The target is the flagellar protein FliJ from Echinimonadaceae.

Target sequence: MANIKQLEMIVKLREEAETKAAQLMEQAHQAFADQEQQLNTLRRYRNDYLQKLTQQGGEGLSGQSFTQYQQFVMRLDEALGRAEQSTNIARQVYQQRRQGWLDARAEKRAIEVLIEREQAQQVALQNRREQHQLDEFASRSFIRRSSH

Starting binder: MTEAELQELYERARGLDAEGLRELAAEARERYGTSVRREKLEEIERRRREAAEAGEDIPDFLEELIGVLDELIAPIDIVTEALRALLA

The predicted pose of the binder on its target:
């Protein structure tokens, strides 16, 4: 049976691991949030631009202008696709780091439970020892009185 | 962004632990992120509106916008590759 002092040392190591995992998770969360903001900005820009193009298309565009609009839309869609991929991967990194933090937390909690059980066992042993001392004291007093 | 710069970032990523990879991704986002590109896009659109009010030609602004988008794609790829390395 490991003593409480040994278990407390293990908890401290597990707490340090949990803190490092939390730091990695937070950094991954910030990276995901940044990628998501970038993606949403490009999506808004694409929607606003296409809405303006639809409004202007009824007035006629020169062949020169139409070709340049097509090139712009193609490049914007390419940037969007790359941003969607980046955001998806950032989300996966965050989810992986979050699971790592949850695992580290659970490992620390498992040792904390062992400490709680050992503390309860030591309290129970102390209560039994105190009752035994009280019984012995009462017996010594009774025997002394009775022996005369 | 040049091919040499991209290759240098990948080679830096290969030698880094998790903390180093986070710093590299943050550096790439700051140096090549869309916040700077958004400012460029907004400035181009502002000049386009002013030119349109003055009756000037619009197509030159589309070429500038395409250029900004082209400059954005490579940095996104770099961040993606750094993030992929973190999933390994």
């Amino acid at each position: 049976m490991a003593n409480i002092k040994q278990l407390e040392m293990i908890v401290k190591l597990r707490e340090e691991a949990e803190t490092k995992a939390a730091q990695l998770m937070e950094q991954a969360h910030q990276a995901f949030a940044d990628q998501e903001q970038q993606l949403n900005t490009l999506r808004r820009y694409r929607n606003d631009y296409l809405q303006k193009l639809t409004q202007q298309g009824g007035e006629g565009l020169s062949g020169q202008s139409f070709t340049q609009y097509q090139q712009f839309v193609m490049r914007l869609d390419e940037a969007l696709g790359r941003a969607e991929q980046s955001t998806n991967i950032a989300r996966q990194v965050y989810q992986q780091r979050r699971q790592g933090w949850l695992d580290a937390r659970a490992e620390k909690r498992a040792i904390e439970v062992l400490i709680e059980r050992e503390q309860a066992q030591q309290v129970a042993l102390q209560n039994r020892r105190e009752q035994h001392q009280l019984d012995e004291f009462a017996s010594r007093s009774f025997i002394r009185r009775s022996s005369h | 962004m040049t091919e040499a710069e991209l290759q240098e970032l990948y080679e830096r990523a290969r030698g880094l632990d998790a903390e180093g990879l986070r710093e590299l991704a943050a550096e790439a986002r700051e140096r090549y992120g869309t916040s700077v590109r958004r400012e460029k896009l907004e400035e181009i659109e502002r000049r386009r509106r002013e030119a349109a009010e003055a009756g000037e030609d619009i197509p030159d602004f589309l070429e500038e916008l395409i250029g900004v988008l082209d400059e954005l794609i490579a940095p996104i790829d770099i961040v993606t590759e750094a993030l992929r390395a973190l999933l390994a």

Every structure and every verdict on binding here comes from prediction, not measurement.

## Trial 1

Glu45Lys/Asp70Glu/Leu87Met is predicted to bind far worse than the starting design, our first incumbent. In that design, Glu45 hydrogen-bonds to the target's Tyr45, Asp70 forms a salt bridge with its Arg75, and Leu87 rests on its Ile89, Gln92 and Val93. The variant has no reliable pose, so we cannot tell which contact gives way.

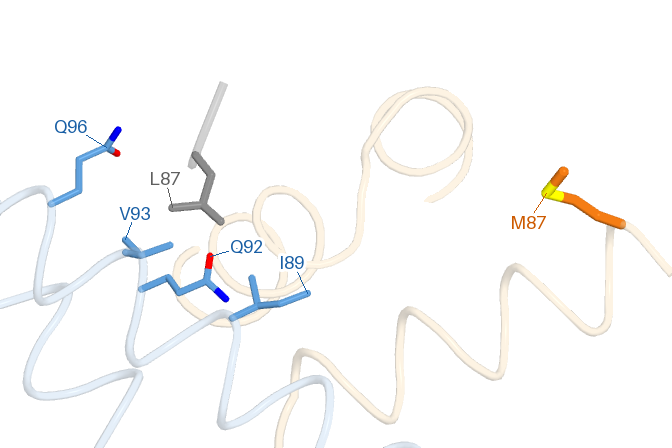
Leu87Met overlaid on the earlier pose near target Ile89, Gln92 and Val93, with the old side chain gray, the new one orange and target residues blue. In every panel, a dashed line is a polar contact in that particular model; the text follows the consensus of the predictions, so the two can differ.

## Trial 2

Arg29Glu/Leu69Val/Thr80Lys scores far below the incumbent and cannot be placed with confidence. Arg29 pairs with the target's Asp34, which a glutamate would probably repel. Leu69 lies against target Phe72, Arg75 and Leu76, where valine has less reach. Thr80 only grazes the target.

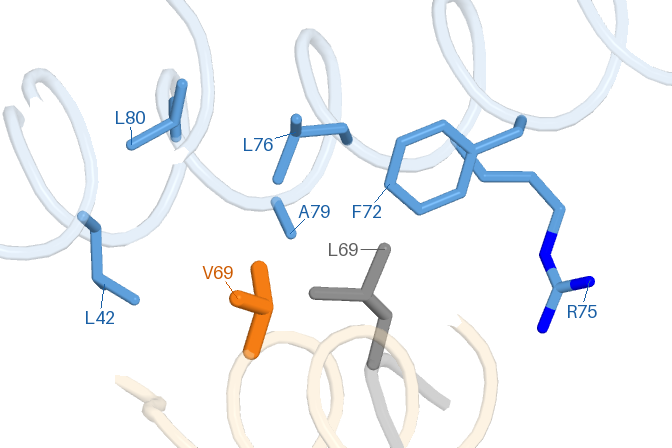
Leu69Val beside target Phe72, Arg75 and Leu76.

## Trial 3

Arg48Tyr/Leu62Trp/Ile73Thr is also predicted to bind far worse, with an uncertain pose. Arg48 has no lasting contact here, but Leu62 meets target Gln68 and Tyr69, and Ile73 meets Glu78, Ala79 and Arg82. Tryptophan may crowd the first site, while threonine offers the second less nonpolar surface.

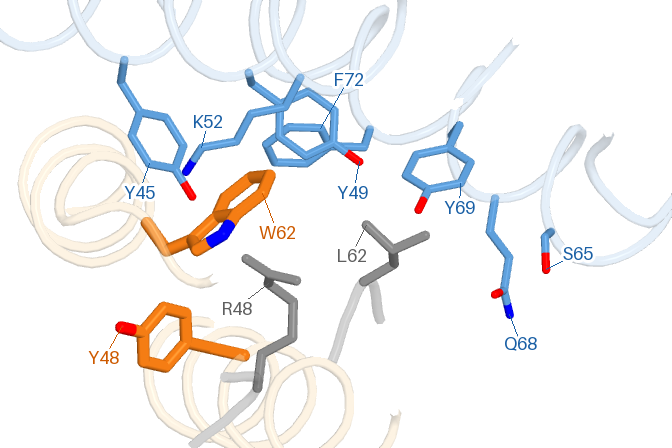
Leu62Trp and Arg48Tyr overlaid on the earlier pose near target Tyr49, Gln68 and Tyr69.

## Trial 4

Asp77Glu/Leu83Ala scores far below the incumbent, and no convincing complex emerges. Glutamate keeps the charge that pairs Asp77 with target Arg82, though its extra length could spoil the geometry. Alanine removes most of the side chain with which Leu83 covers target Ile89 and Ala90.

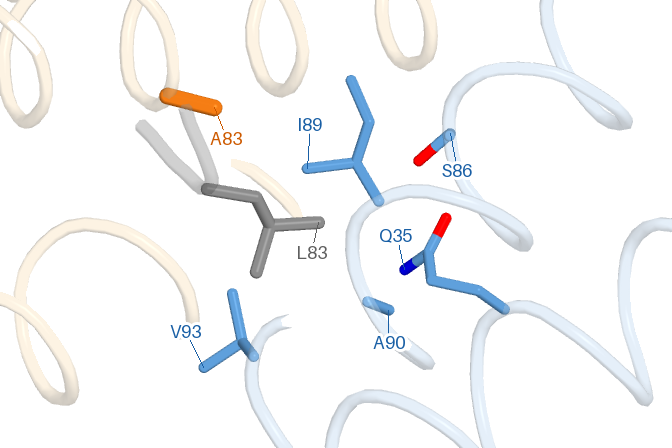
Leu83Ala overlaid on the earlier pose near target Ile89 and Ala90.

## Trial 5

With Arg29Ile/Asp70Glu/Ile73Glu, predicted binding is far worse and the pose is unresolved. Isoleucine cannot keep the salt bridge to target Asp34, and the acid facing target Arg75 grows longer. Glu73 would also bring a negative charge near the target's Glu78, a plausible further cost.

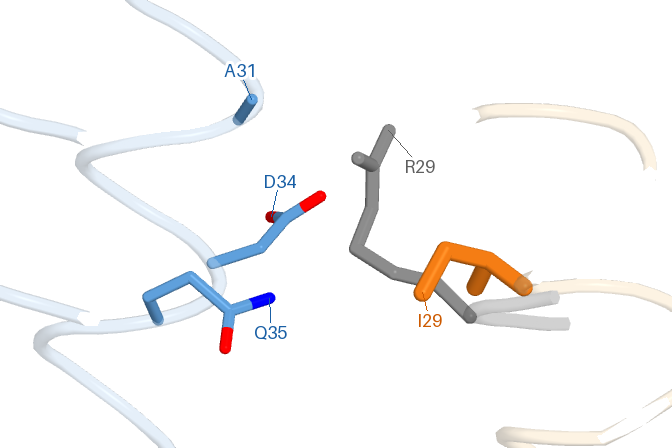
Arg29Ile overlaid on the earlier pose near target Ala31, Asp34 and Gln35.

## Trial 6

Leu62Arg/Leu83Ile/Leu87Phe falls far below the incumbent in score, without a trustworthy pose. A charge replaces the leucine against target Gln68 and Tyr69. The other substitutions stay hydrophobic but change shape along the target's Ile89 to Val93 stretch, so fit may matter there as well as greasiness.

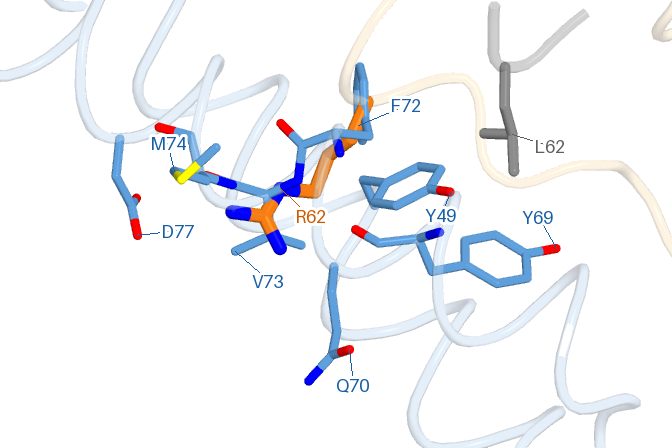
Leu62Arg overlaid on the earlier pose near target Tyr49, Tyr69 and Phe72.

## Trial 7

Glu45Gln/Ile66Lys/Leu83Arg is predicted to bind far worse, and its placement is unreliable. Glutamine could still hydrogen-bond to target Tyr45. The likelier trouble is charge where Ile66 lies on target Gln71 and Phe72, and where Leu83 lies on target Ile89 and Ala90.

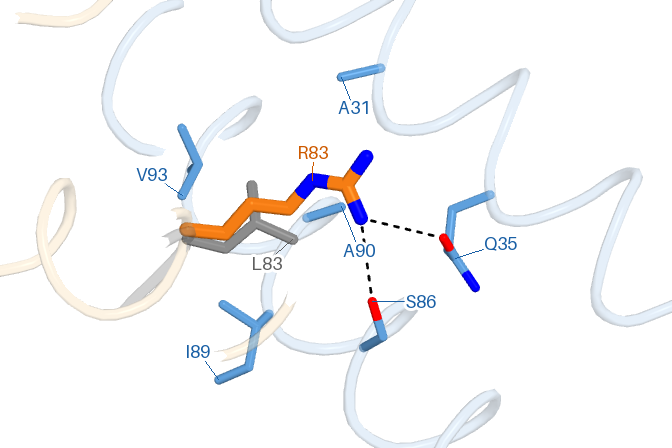
Leu83Arg beside target Ser86, Ile89, Ala90 and Val93.

## Trial 8

Ile76Leu/Leu83Phe/Leu87Tyr scores far below the incumbent and finds no settled pose. Ile76 fits against target Gln38, Arg82 and Ala83, and leucine moves its branch point. Aromatic rings at binder positions 83 and 87 may be too bulky for the surface around target Ile89.

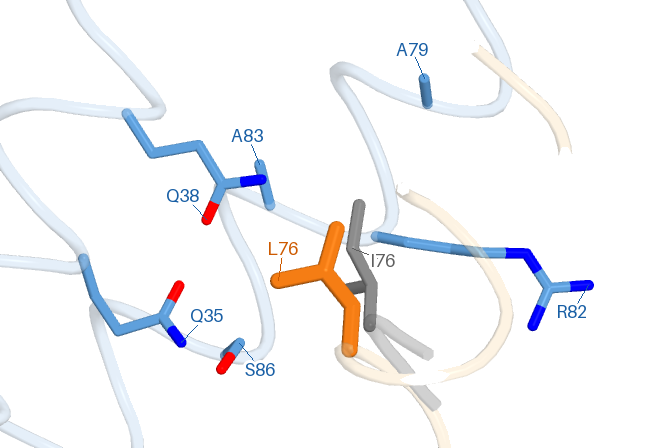
Ile76Leu beside target Gln38, Arg82 and Ala83.

## Trial 9

Thr34Tyr/Arg37Met is predicted to bind better and becomes the incumbent. In the binder's third helix, position 34 trades contact with target Gln38 for Thr41, perhaps because the ring reaches farther. Position 37 has no persistent contact before or after. Elsewhere, binder Thr80 gains a hydrogen bond to target Ser86 and binder Ile76 leaves Gln38. This suggests a slight reseating, which neither substitution can claim alone.

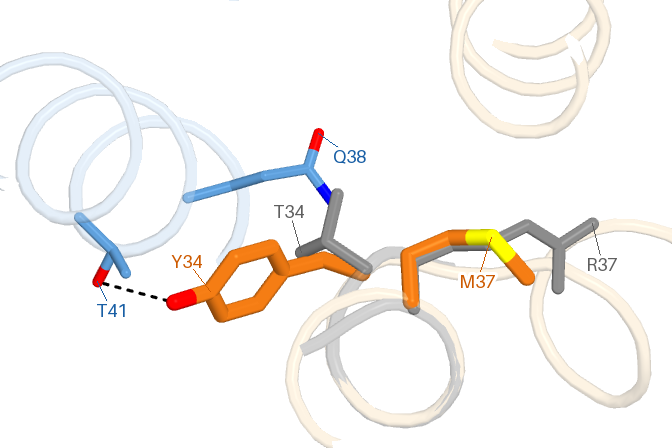
Thr34Tyr and Arg37Met with target Gln38 and Thr41.

## Trial 10

Leu65Glu/Val79Ala scores far below the new incumbent, with no dependable pose. Leu65 sits against the target's aromatic Tyr49 and Phe72, and a carboxylate there may cost hydrophobic packing. Val79 only brushes target Gln35 and Ser86, so alanine has little direct contact to lose.

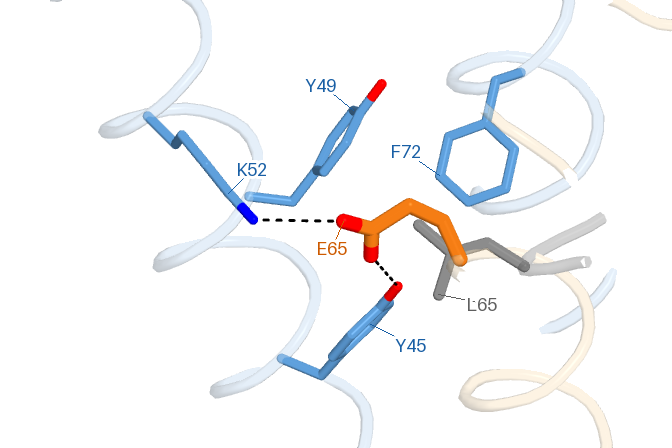
Leu65Glu beside target Tyr45, Tyr49, Lys52 and Phe72.

## Trial 11

Arg48Glu/Asp70Arg is predicted to bind far worse and leaves the pose in doubt. In this incumbent, Arg48 lies against target Tyr69 and hydrogen-bonds to it, while Asp70 pairs with target Arg75. Both charges are reversed, and setting arginine against arginine probably turns attraction into repulsion.

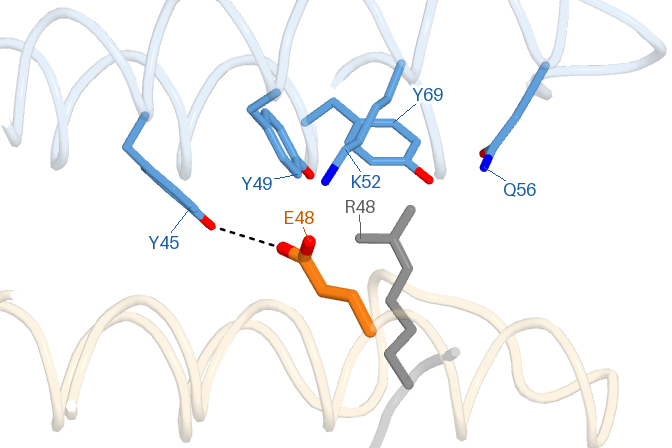
Arg48Glu beside target Tyr49, Lys52 and Tyr69.

## Trial 12

Tyr34Asn/Arg84Leu/Leu87Val scores far below the incumbent and lacks a credible pose. It removes the ring against target Thr41, replaces the arginine lying on target Ile89, and shortens the leucine on target Ile89, Gln92 and Val93. All three side chains shrink, so lost packing is a reasonable guess.

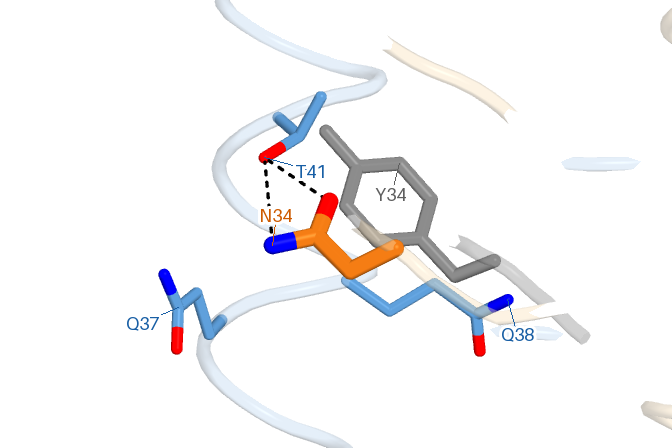
Tyr34Asn beside target Gln37, Gln38 and Thr41.

## Trial 13

For Leu62Gln/Thr80Leu/Leu83Val, predicted binding is far worse, and the complex is poorly defined. Leucine lacks the hydroxyl that Thr80 offers to target Ser86. Glutamine makes the contact with target Gln68 and Tyr69 more polar, and valine may fall short of target Ile89 and Ala90.

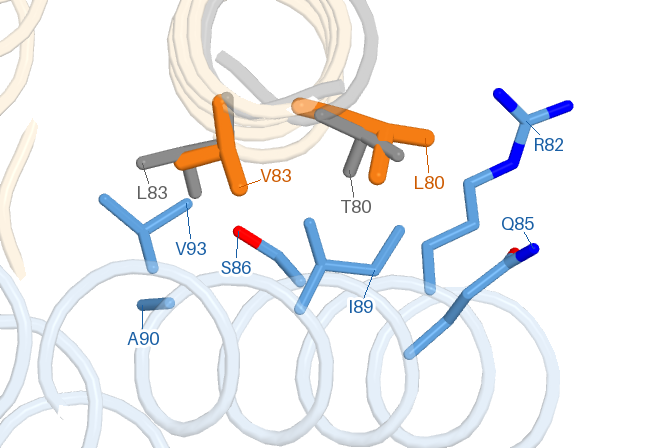
Leu83Val and Thr80Leu beside target Ser86, Ile89 and Ala90.

## Trial 14

Pro59Asp/Leu65Glu/Val79Ala scores far above the incumbent and replaces it. Pro59 has no stable contact, whereas Asp59 hydrogen-bonds to target Gln64. Glu65 loses target Tyr49 but keeps Phe72, which binder Leu41 now also reaches. Ala79 still only skims the target.

This variant differs from trial 10 only by Pro59Asp, so that substitution makes the difference in this background. The new hydrogen bond may anchor the start of the fourth helix, although removing proline could also free the backbone. Whether the other two substitutions help is unknown.

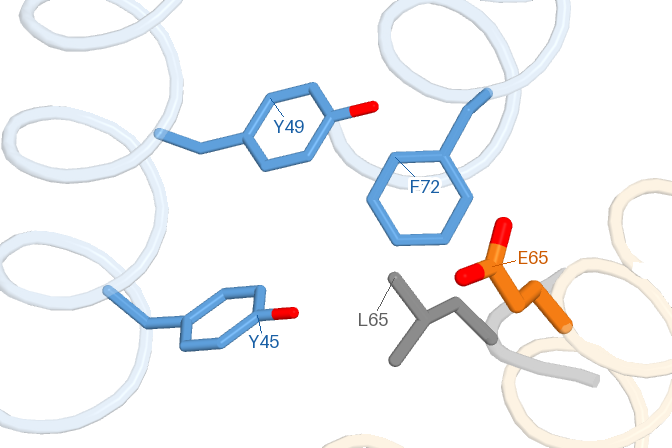
Leu65Glu beside target Tyr45, Tyr49 and Phe72.

## Trial 15

Asp59Glu/Leu69Ser/Ala79Arg is predicted to bind far worse than that new incumbent. Glu59 hydrogen-bonds to target Ser65 instead of Gln64, and binder Leu62 shifts from target Gln71 to Tyr69. Ser69 keeps target Phe72 but loses Arg75 and Leu76. Arg79 adds hydrogen bonds to target Gln35 and the backbone of Ala31, which apparently cannot repay the lost packing or the altered anchor.

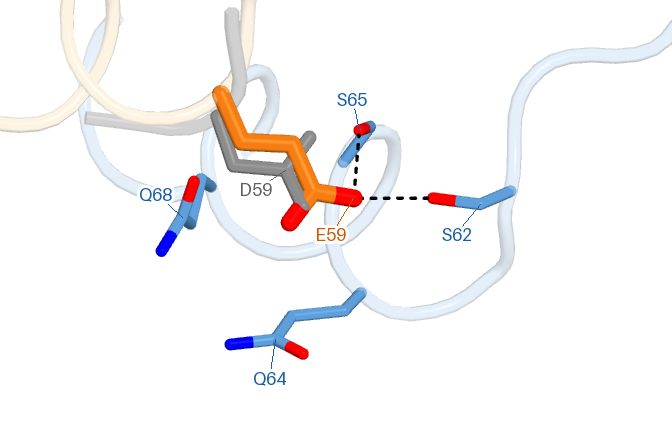
Asp59Glu, with the old binder overlaid on the new pose, near target Gln64, Ser65 and Gln68.

## Trial 16

Ala4Glu/Ile66Leu/Pro75Ala scores above the incumbent and is carried forward. Ile66 by now only grazes target Arg75, whereas Leu66 packs against it. Binder Ile73 gains contact with target Arg75 and Glu78, and binder Tyr34 with target Leu42. Positions 4 and 75 make no lasting contact either way, though losing a proline may regularize the fourth helix. The credit cannot be divided.

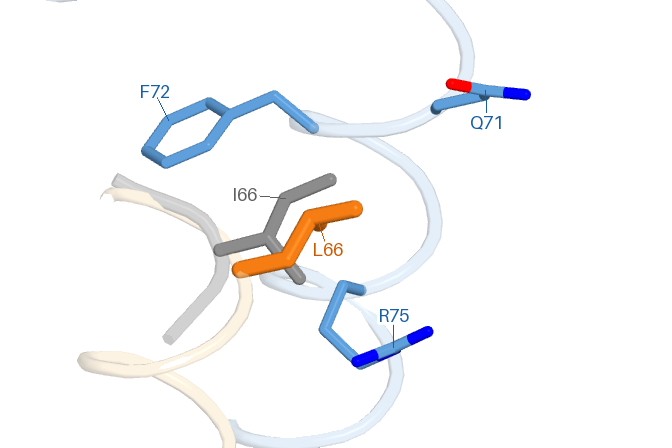
Ile66Leu beside target Gln71, Phe72 and Arg75.

## Trial 17

Leu41Val/Thr80Gln/Leu87Asn is predicted to bind far worse, with no secure pose. It shortens the leucine against target Tyr45 and Phe72, replaces the threonine bonded to target Ser86, and puts a small amide where Leu87 meets target Gln92, Val93 and Gln96. Any of these could loosen the fit.

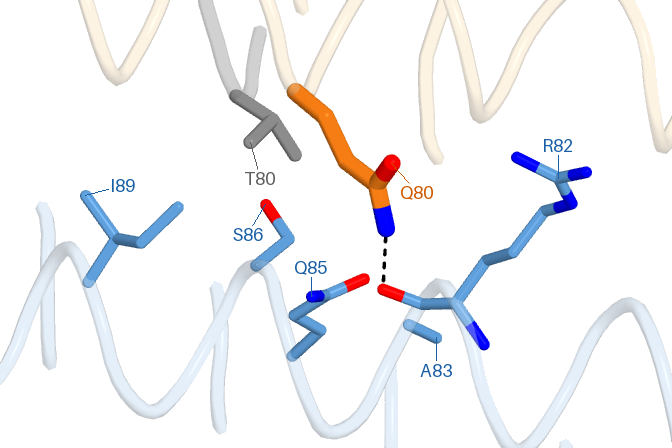
Thr80Gln beside target Arg82, Ser86 and Ile89.

## What the target asks of a binder

The best design is that of trial 16, carrying Ala4Glu/Thr34Tyr/Arg37Met/Pro59Asp/Leu65Glu/Ile66Leu/Pro75Ala/Val79Ala. It is predicted to bind far better than the start, with a confidently modelled interface.

Final binder: MTEEELQELYERARGLDAEGLRELAAEARERYGYSVMREKLEEIERRRREAAEAGEDIDDFLEEELGVLDELIAAIDIATEALRALLA

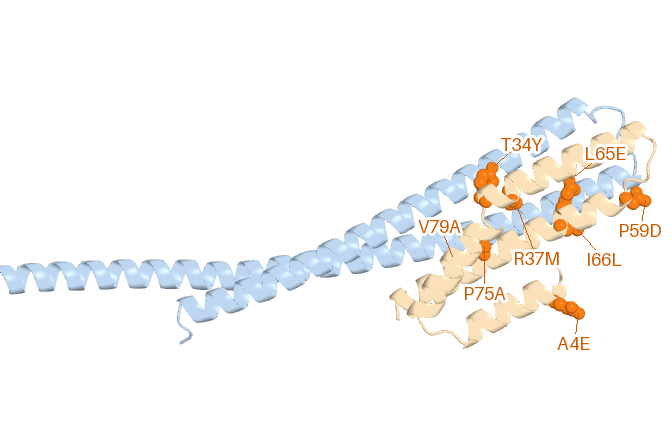
The final complex, with the target pale blue, the binder pale orange and side chains that differ from the start as orange spheres.

The predictions favor a long helix with an aliphatic face. Binder Leu62, Leu66, Leu69, Ile73 and Ile76 follow the target from Gln68 to Ala83, passing Phe72 and Arg75, and binder Leu83, Leu86 and Leu87 continue from Ile89 to Arg97. From the neighboring helix, Tyr34, Met37 and Leu41 supply large, mostly nonpolar side chains to the patch formed by target Thr41, Leu42, Tyr45 and Phe72.

They also favor short polar side chains at particular spots: Asp59 for target Gln64, Asp70 for Arg75, Asp77 for Arg82 and Thr80 for Ser86. Asp59 has the clearest support, since the other preferences rest on combined substitutions.

On that weaker evidence, avoid lengthening these polar side chains, putting a positive charge opposite target Arg75, or shrinking, enlarging or charging the leucines at 62, 69, 83 and 87. Glutamate at 65 is tolerated in the designs that have Asp59, but extra hydrogen bonds elsewhere should not be expected to make up for lost packing.